Swapping residues in a minibinder against L-dopachrome isomerase

The target was L-dopachrome isomerase from Chlamydomonadales.

Target sequence: MPTLNIITNVPGDRVTSSDVLKALSKAVSKSVGKPEQWVMCSLTTDKPMIYGGSEEPCAFGYLMSIGSIGGDKNKAISAAICEVLSSQLGVPAARVYIEFSDAKASDVGWNGSTFA

Starting binder sequence: ELKQLDADMSFEENIEVMEEIVEYAYDGYREDVEEERGGPPTPEEIRADLNVDYKFSREWFRQNFPEDLDRFDAAFAALLAELVAR

Backbone model:
């Protein structure tokens, strides 16, 4: 049940958000190792952002998952997400931060309950 | 490309897809635990991890095949028992 939230300063009029979301969904599914039917992705473009004193393209990602992340696996997940952000949004990997959150099943609500 | 559950397929075809989804999740989870700890997950850890896949799959089957939930539960339980035994 991974959920990825991406914010970026890339202008929304230069991207096809649906294509980016589909690519992110597949990348998360493959790299995290969960079926794509359980994956959620969101993308926010046109966010005012500055990184290293520069307003050049950058992005922040937040990936929450109940297990299936952590340690060296996060390196592969980061690489998979960054490949999409680079190829589809033109955001260099060096200008992307991703925060990973390994959540307890009891701390994730779904379908009016939790995964506990 | 990963297979997906599909209301236009039969119950039996969707059970096969569910089994592939769960095995994919199990393989990924087992690989993660082996990499982090140098050994396999315990049966209880496997059950806890796959409980997420159970809840997602069961809700989908409840919506699309509500009269066959007992058959779904039996199929999932059999697969879980097999995966735990590996």
């Amino acid at each position: 049940m991974p959920t990825l939230n991406i914010i970026t300063n890339v202008p929304g009029d230069r991207v096809t958000s649906s294509d980016v979301l589909k690519a992110l969904s597949k990348a998360v599914s493959k790299s995290v190792g969960k079926p794509e039917q359980w994956v959620m992705c969101s993308l926010t473009t046109d966010k005012p952002m500055i990184y290293g004193g520069s307003e050049e393209p950058c992005a922040f990602g937040y990936l929450m998952s109940i297990g299936s992340i952590g340690g060296d696996k996060n390196k592969a997940i980061s690489a998979a997400i960054c490949e999409v952000l680079s190829s589809q949004l033109g955001v260099p990997a060096a200008r992307v931060y991703i925060e990973f959150s390994d959540a307890k099943a009891s701390d994730v609500g779904w379908n009016g309950s939790t995964f506990a | 490309e990963l297979k997906q559950l599909d209301a236009d397929m039969s119950f039996e075809e969707n059970i096969e897809v569910m089994e592939e989804i769960v095995e994919y999740a199990y393989d990924g989870y087992r690989e993660d635990v082996e990499e982090e700890r140098g050994g396999p997950p315990t049966p209880e850890e496997i059950r806890a991890d796959l409980n997420v896949d159970y809840k997602f799959s069961r809700e989908w089957f409840r919506q699309n095949f509500p009269e066959d939930l007992d058959r779904f539960d039996a199929a999932f339980a059999a697969l879980l028992a097999e995966l735990v035994a590996r």

All structures and binding outcomes described here were computed, and none was checked by experiment.

The first step was Gln4Tyr, in the binder's N-terminal loop, where the glutamine rested against the target's Gln37. Predicted binding was essentially unchanged, so the starting sequence remained the working design. The tyrosine kept the Gln37 contact and also lay against the target's Glu36, forming a hydrogen bond with it. Contacts added from a loop may be worth little if the loop must give up mobility to make them.

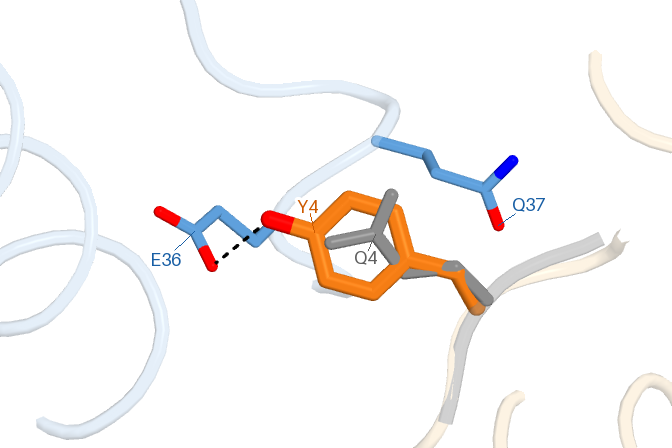
Gln4Tyr is shown with the old side chain in gray, the new one in orange, and the target's Glu36 and Gln37 in blue. Throughout, dashed lines are the polar contacts of just the one model drawn; the discussion ignores those that don't recur across predictions.

Next came Asp32Glu, in the binder's first helix, where the aspartate leaned on the target's Lys73 and formed a salt bridge with it. The variant was a comparable predicted binder and was not kept. Glutamate carries the same charge on a longer side chain, yet it lost the bridge and only brushed the target's Ser68 and Ile69. This suggested that the bridge contributed little, as is common for charge pairs exposed to water.

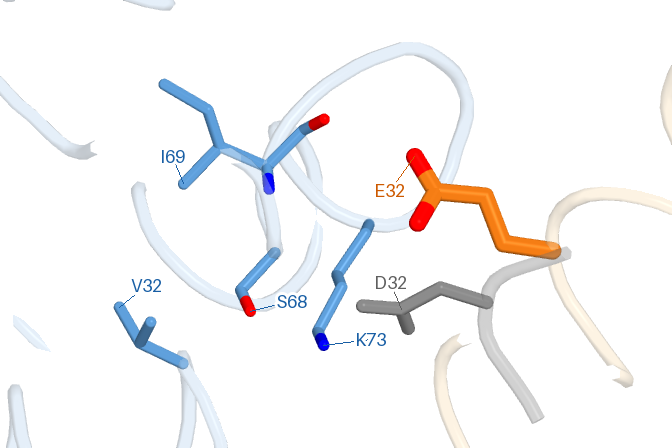
Asp32Glu is shown with the target's Val32, Ser68, Ile69 and Lys73.

Asp32Trp replaced the same aspartate, the partner of the target's Lys73, with a large aromatic residue. Again predicted binding held level, and the aspartate stayed. The tryptophan lay against Lys73 but had no charge to pair with it. Such different replacements losing the salt bridge at no apparent cost strengthened the inference that it was dispensable.

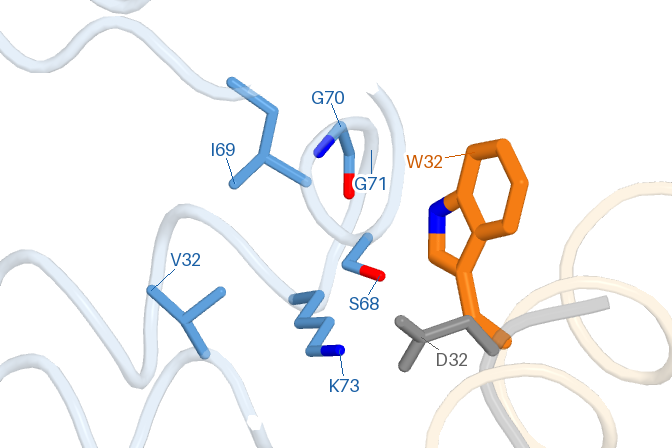
Asp32Trp appears among target residues including Val32, Ser68, Ile69 and Lys73.

A turn further along the first helix, Glu36His altered a binder residue that only grazed the target's Gly70 and Gly71. The swap was predicted to leave binding much as it was and was set aside. Histidine made the same faint contacts, so this position was probably too peripheral for the loss of charge to matter.

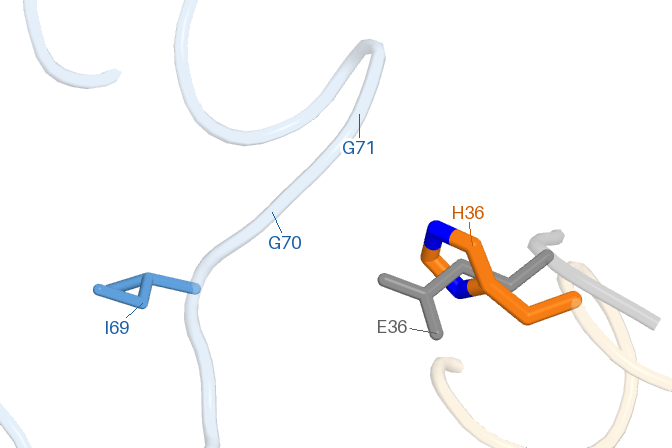
The binder's Glu36His swap is drawn beside the target's Ile69, Gly70 and Gly71.

In the binder's second helix, Asp53Met replaced an aspartate that formed a salt bridge with the target's Lys34 and a hydrogen bond with its Trp38. The result was neither a better nor a poorer predicted binder, and Asp53 was retained. Methionine gave up those polar interactions and settled against Trp38. The new nonpolar contact may have roughly repaid what was lost.

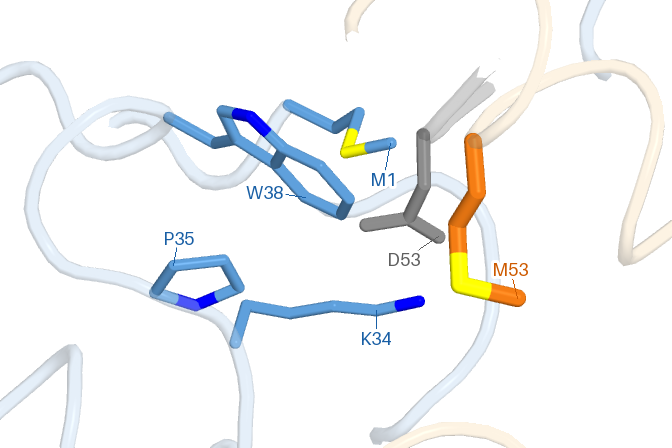
Asp53Met is shown with the target's Met1, Lys34, Pro35 and Trp38.

Glu59Ile came next, also in the second helix. The glutamate lay against the target's Trp110 and Asn111 and was hydrogen-bonded to the latter. This swap was predicted to diminish binding and was dropped. The variant could not be placed reliably on the target, so there were no new contacts to interpret. Possibly the short, branched isoleucine could match neither the reach nor the polar tip of glutamate.

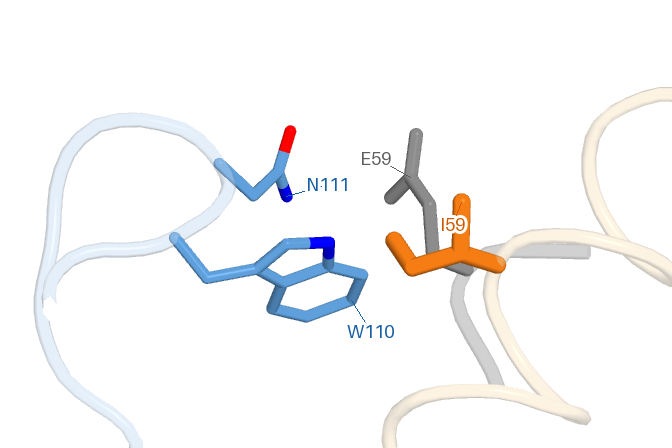
Glu59Ile is drawn with the target's Trp110 and Asn111.

Back in the N-terminal loop, Leu2Asn changed a binder leucine that had no consistent contact with the target. Predicted binding hardly moved, and the leucine remained. The asparagine just skimmed the target's Glu36, presumably too lightly to make a difference.

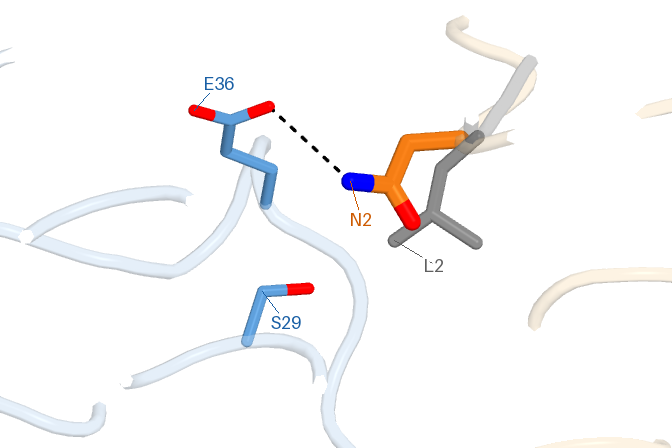
Leu2Asn appears with the target's Ser29 and Glu36.

Ala25Lys put a long, positively charged side chain on the binder's first helix, where alanine had been in glancing contact with the target's Gly33 and Lys34. The variant was a poorer predicted binder and was discarded. Its modelled position on the target was too uncertain to show why. Crowding against the target's loop and repulsion from Lys34 were both plausible, since a small residue with little contact can still occupy a place where a large one will not fit.

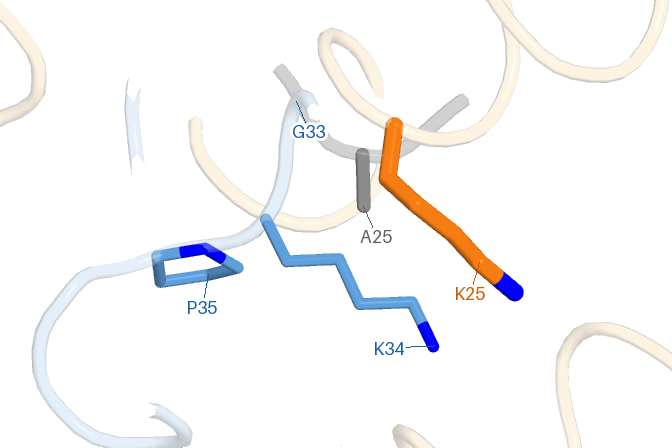
Ala25Lys is shown beside the target's Gly33, Lys34 and Pro35.

The following step, Asp49Tyr, changed an aspartate in the binder's second helix that scarcely reached the target's Lys34 and Ser68. It was predicted to boost binding, and this variant became the working design. The tyrosine formed hydrogen bonds with both Lys34 and Ser68. Its long, rigid side chain probably carried a polar group across a gap that aspartate could not span.

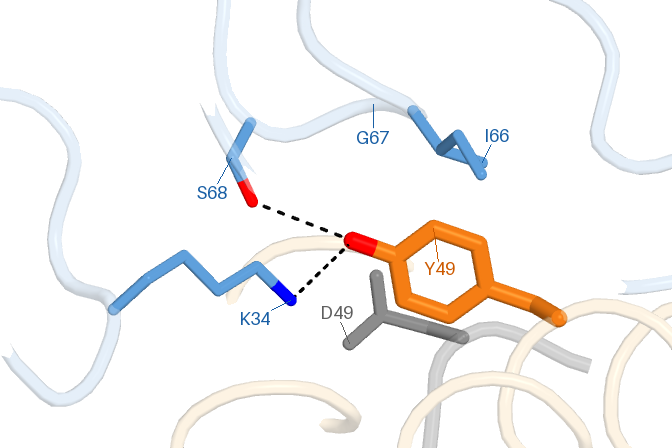
Asp49Tyr is drawn with the target's Lys34, Ile66, Gly67 and Ser68.

Tyr49Gln then exchanged that tyrosine, with its hydrogen bonds to the target's Lys34 and Ser68, for a flexible amide. Predicted binding was about the same, so the working design kept Tyr49. Glutamine made neither hydrogen bond and only brushed the target's Ile66 and Gly67. The bonds alone therefore did not explain the earlier gain. Tyrosine and glutamine are both neutral and longer than aspartate, and removing a short, charged group from this spot may have mattered more.

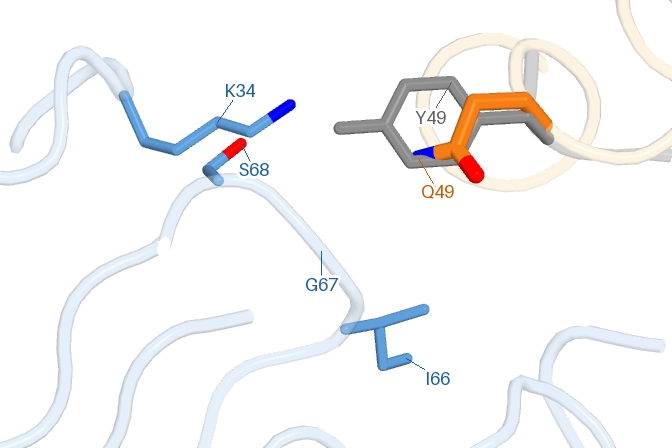
Tyr49Gln is shown with the target's Lys34, Ile66, Gly67 and Ser68.

Phe56Met altered a residue of the binder's second helix that nestled among the target's Met1, Trp38, Trp110 and Phe115. The variant was a better predicted binder, and Met56 joined Tyr49 in the working design. Methionine touched the same target residues, while the binder's Ser57 came to rest against Trp38 and its Asp53 regained the hydrogen bond to Trp38 seen in the starting model. A flexible side chain may have fitted this largely aromatic cluster more easily than a rigid ring, letting its neighbours settle closer.

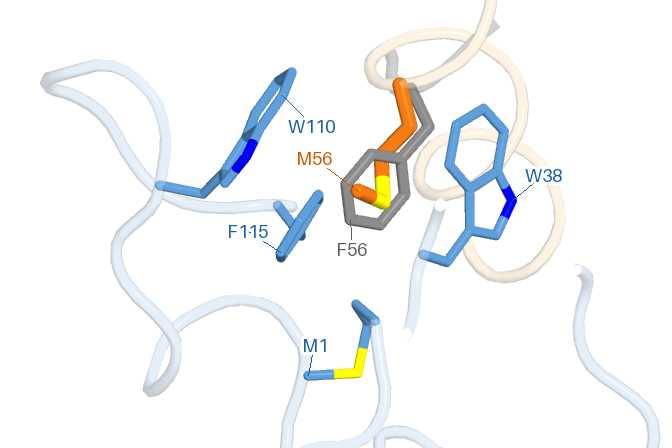
Phe56Met appears among the target's Met1, Trp38, Trp110 and Phe115.

Gln4Arg returned to the binder's loop glutamine, which still rested on the target's Gln37. The swap was predicted to diminish binding sharply and was rejected. Arginine lay against the target's Glu36 and formed a salt bridge with it, and the binder's Leu5 picked up contact with Gln37. However, the new positive charge also sat close to the target's Lys26. That repulsion, perhaps together with the side chain's move away from Gln37, seemed to outweigh the bridge.

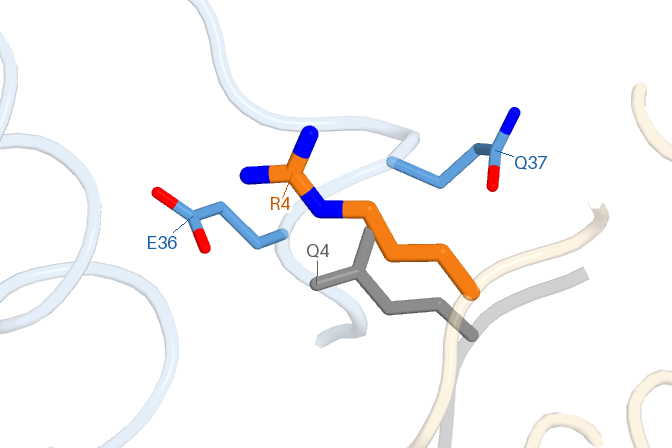
Gln4Arg is drawn beside the target's Glu36 and Gln37.

With Trp60Tyr, a smaller aromatic residue replaced a tryptophan in the binder's second helix that made only slight contact with the target's Gln37. No appreciable change in binding was predicted, and Trp60 stayed. The tyrosine touched Gln37 just as lightly, suggesting that neither ring did much for the interface.

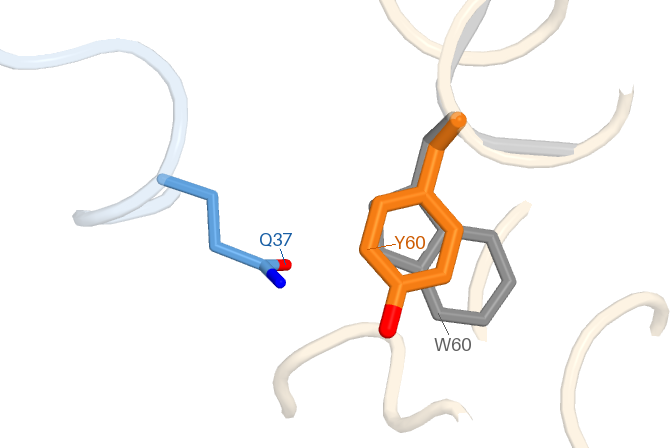
Trp60Tyr is shown with the target's Gln37.

Val52Lys introduced a charge in the second helix, where the binder's valine was tucked against the target's Met1, Ile66 and Phe115. This made a poorer predicted binder, so the valine was kept. Lysine reached the same residues but brought its charge near the target's Lys34. The binder's Tyr49 lost its hydrogen bond to Lys34, and its Asp53 and Ser57 lost their hold on the target's Trp38. A new hydrogen bond from the binder's Asn51 to the backbone of the target's Ala116 did not compensate. A charge in nonpolar surroundings, close to another of the same sign, probably unsettled the neighbouring contacts.

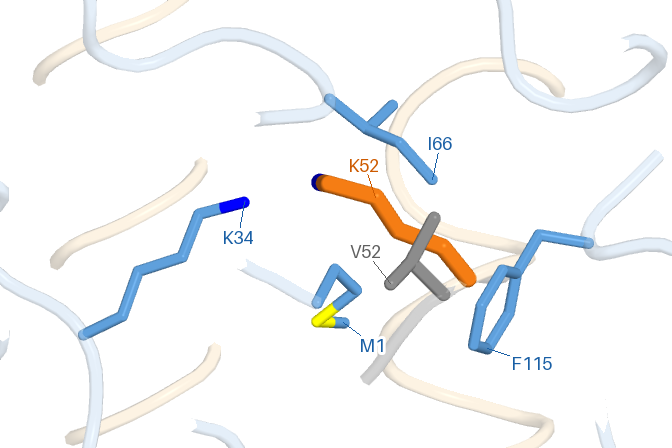
Val52Lys appears with the target's Met1, Lys34, Ile66 and Phe115.

Gln4Ser shortened the binder's loop residue lying against the target's Gln37. Predicted binding stayed level, and the swap was not carried forward. Serine preserved the Gln37 contact. Since both small serine and large tyrosine were tolerated here, arginine's penalty more likely came from its charge than from its size.

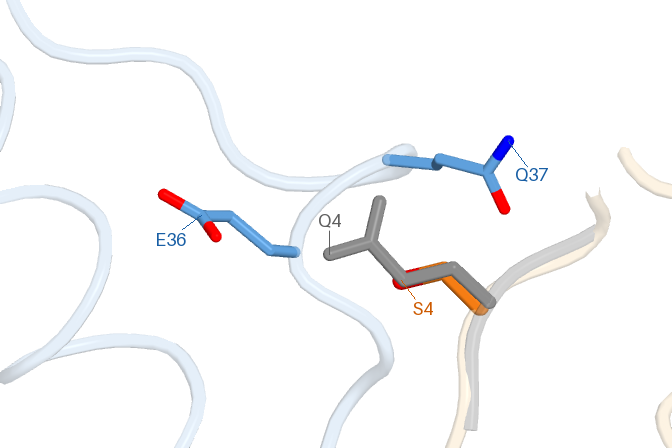
Gln4Ser is shown with the target's Glu36 and Gln37.

Tyr24Val removed a ring from the binder's first helix that had lain over the target's Gly33. The variant was a similar predicted binder, and the working design kept its tyrosine. Valine hardly reached Gly33, which implied that close contact there added little.

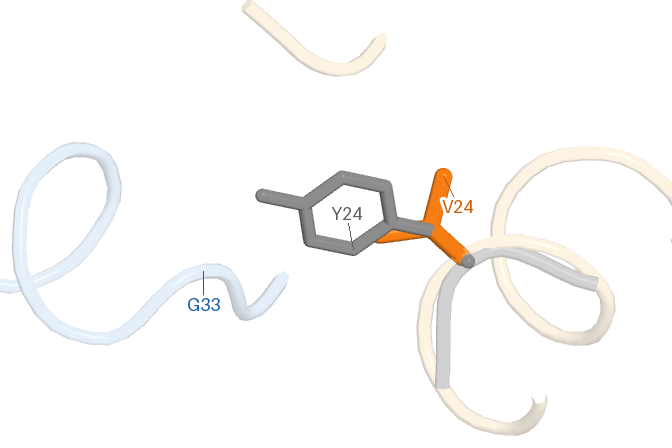
Tyr24Val is drawn next to the target's Gly33.

The best design overall was Asp49Tyr/Phe56Met. It was a far better predicted binder than the starting design, and its interface was modelled with confidence.

Final binder sequence: ELKQLDADMSFEENIEVMEEIVEYAYDGYREDVEEERGGPPTPEEIRAYLNVDYKMSREWFRQNFPEDLDRFDAAFAALLAELVAR

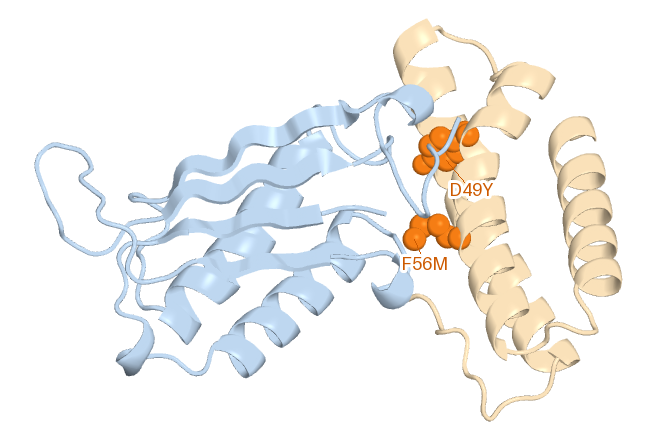
The whole final complex is shown with the target in pale blue, the binder in pale orange, and the side chains from Asp49Tyr/Phe56Met as orange spheres.

Taken together, the predictions favored an interface carried mainly by the binder's second helix. At its centre were nonpolar side chains, with Val52 against the target's Met1, Ile66 and Phe115, and methionine preferred to phenylalanine at position 56, among the target's Met1, Trp38, Trp110 and Phe115. At binder position 49 they favored a neutral polar residue longer than aspartate, with tyrosine and glutamine faring about equally. Glutamate was preferred to isoleucine at position 59, beside the target's Trp110, while position 53 accepted aspartate or methionine against its Trp38. The binder's Asn51 and Lys55 formed hydrogen bonds to the backbone of the target's C-terminal residues, though no swap tested their worth.

The predictions were indifferent to the swaps tried at binder positions 2, 24, 32, 36 and 60, and to the neutral ones at position 4. The clearest thing to avoid was new positive charge near the target's lysines, namely arginine at binder position 4 near Lys26, lysine at 52 near Lys34 and, with the cause less certain, lysine in place of the small alanine at 25.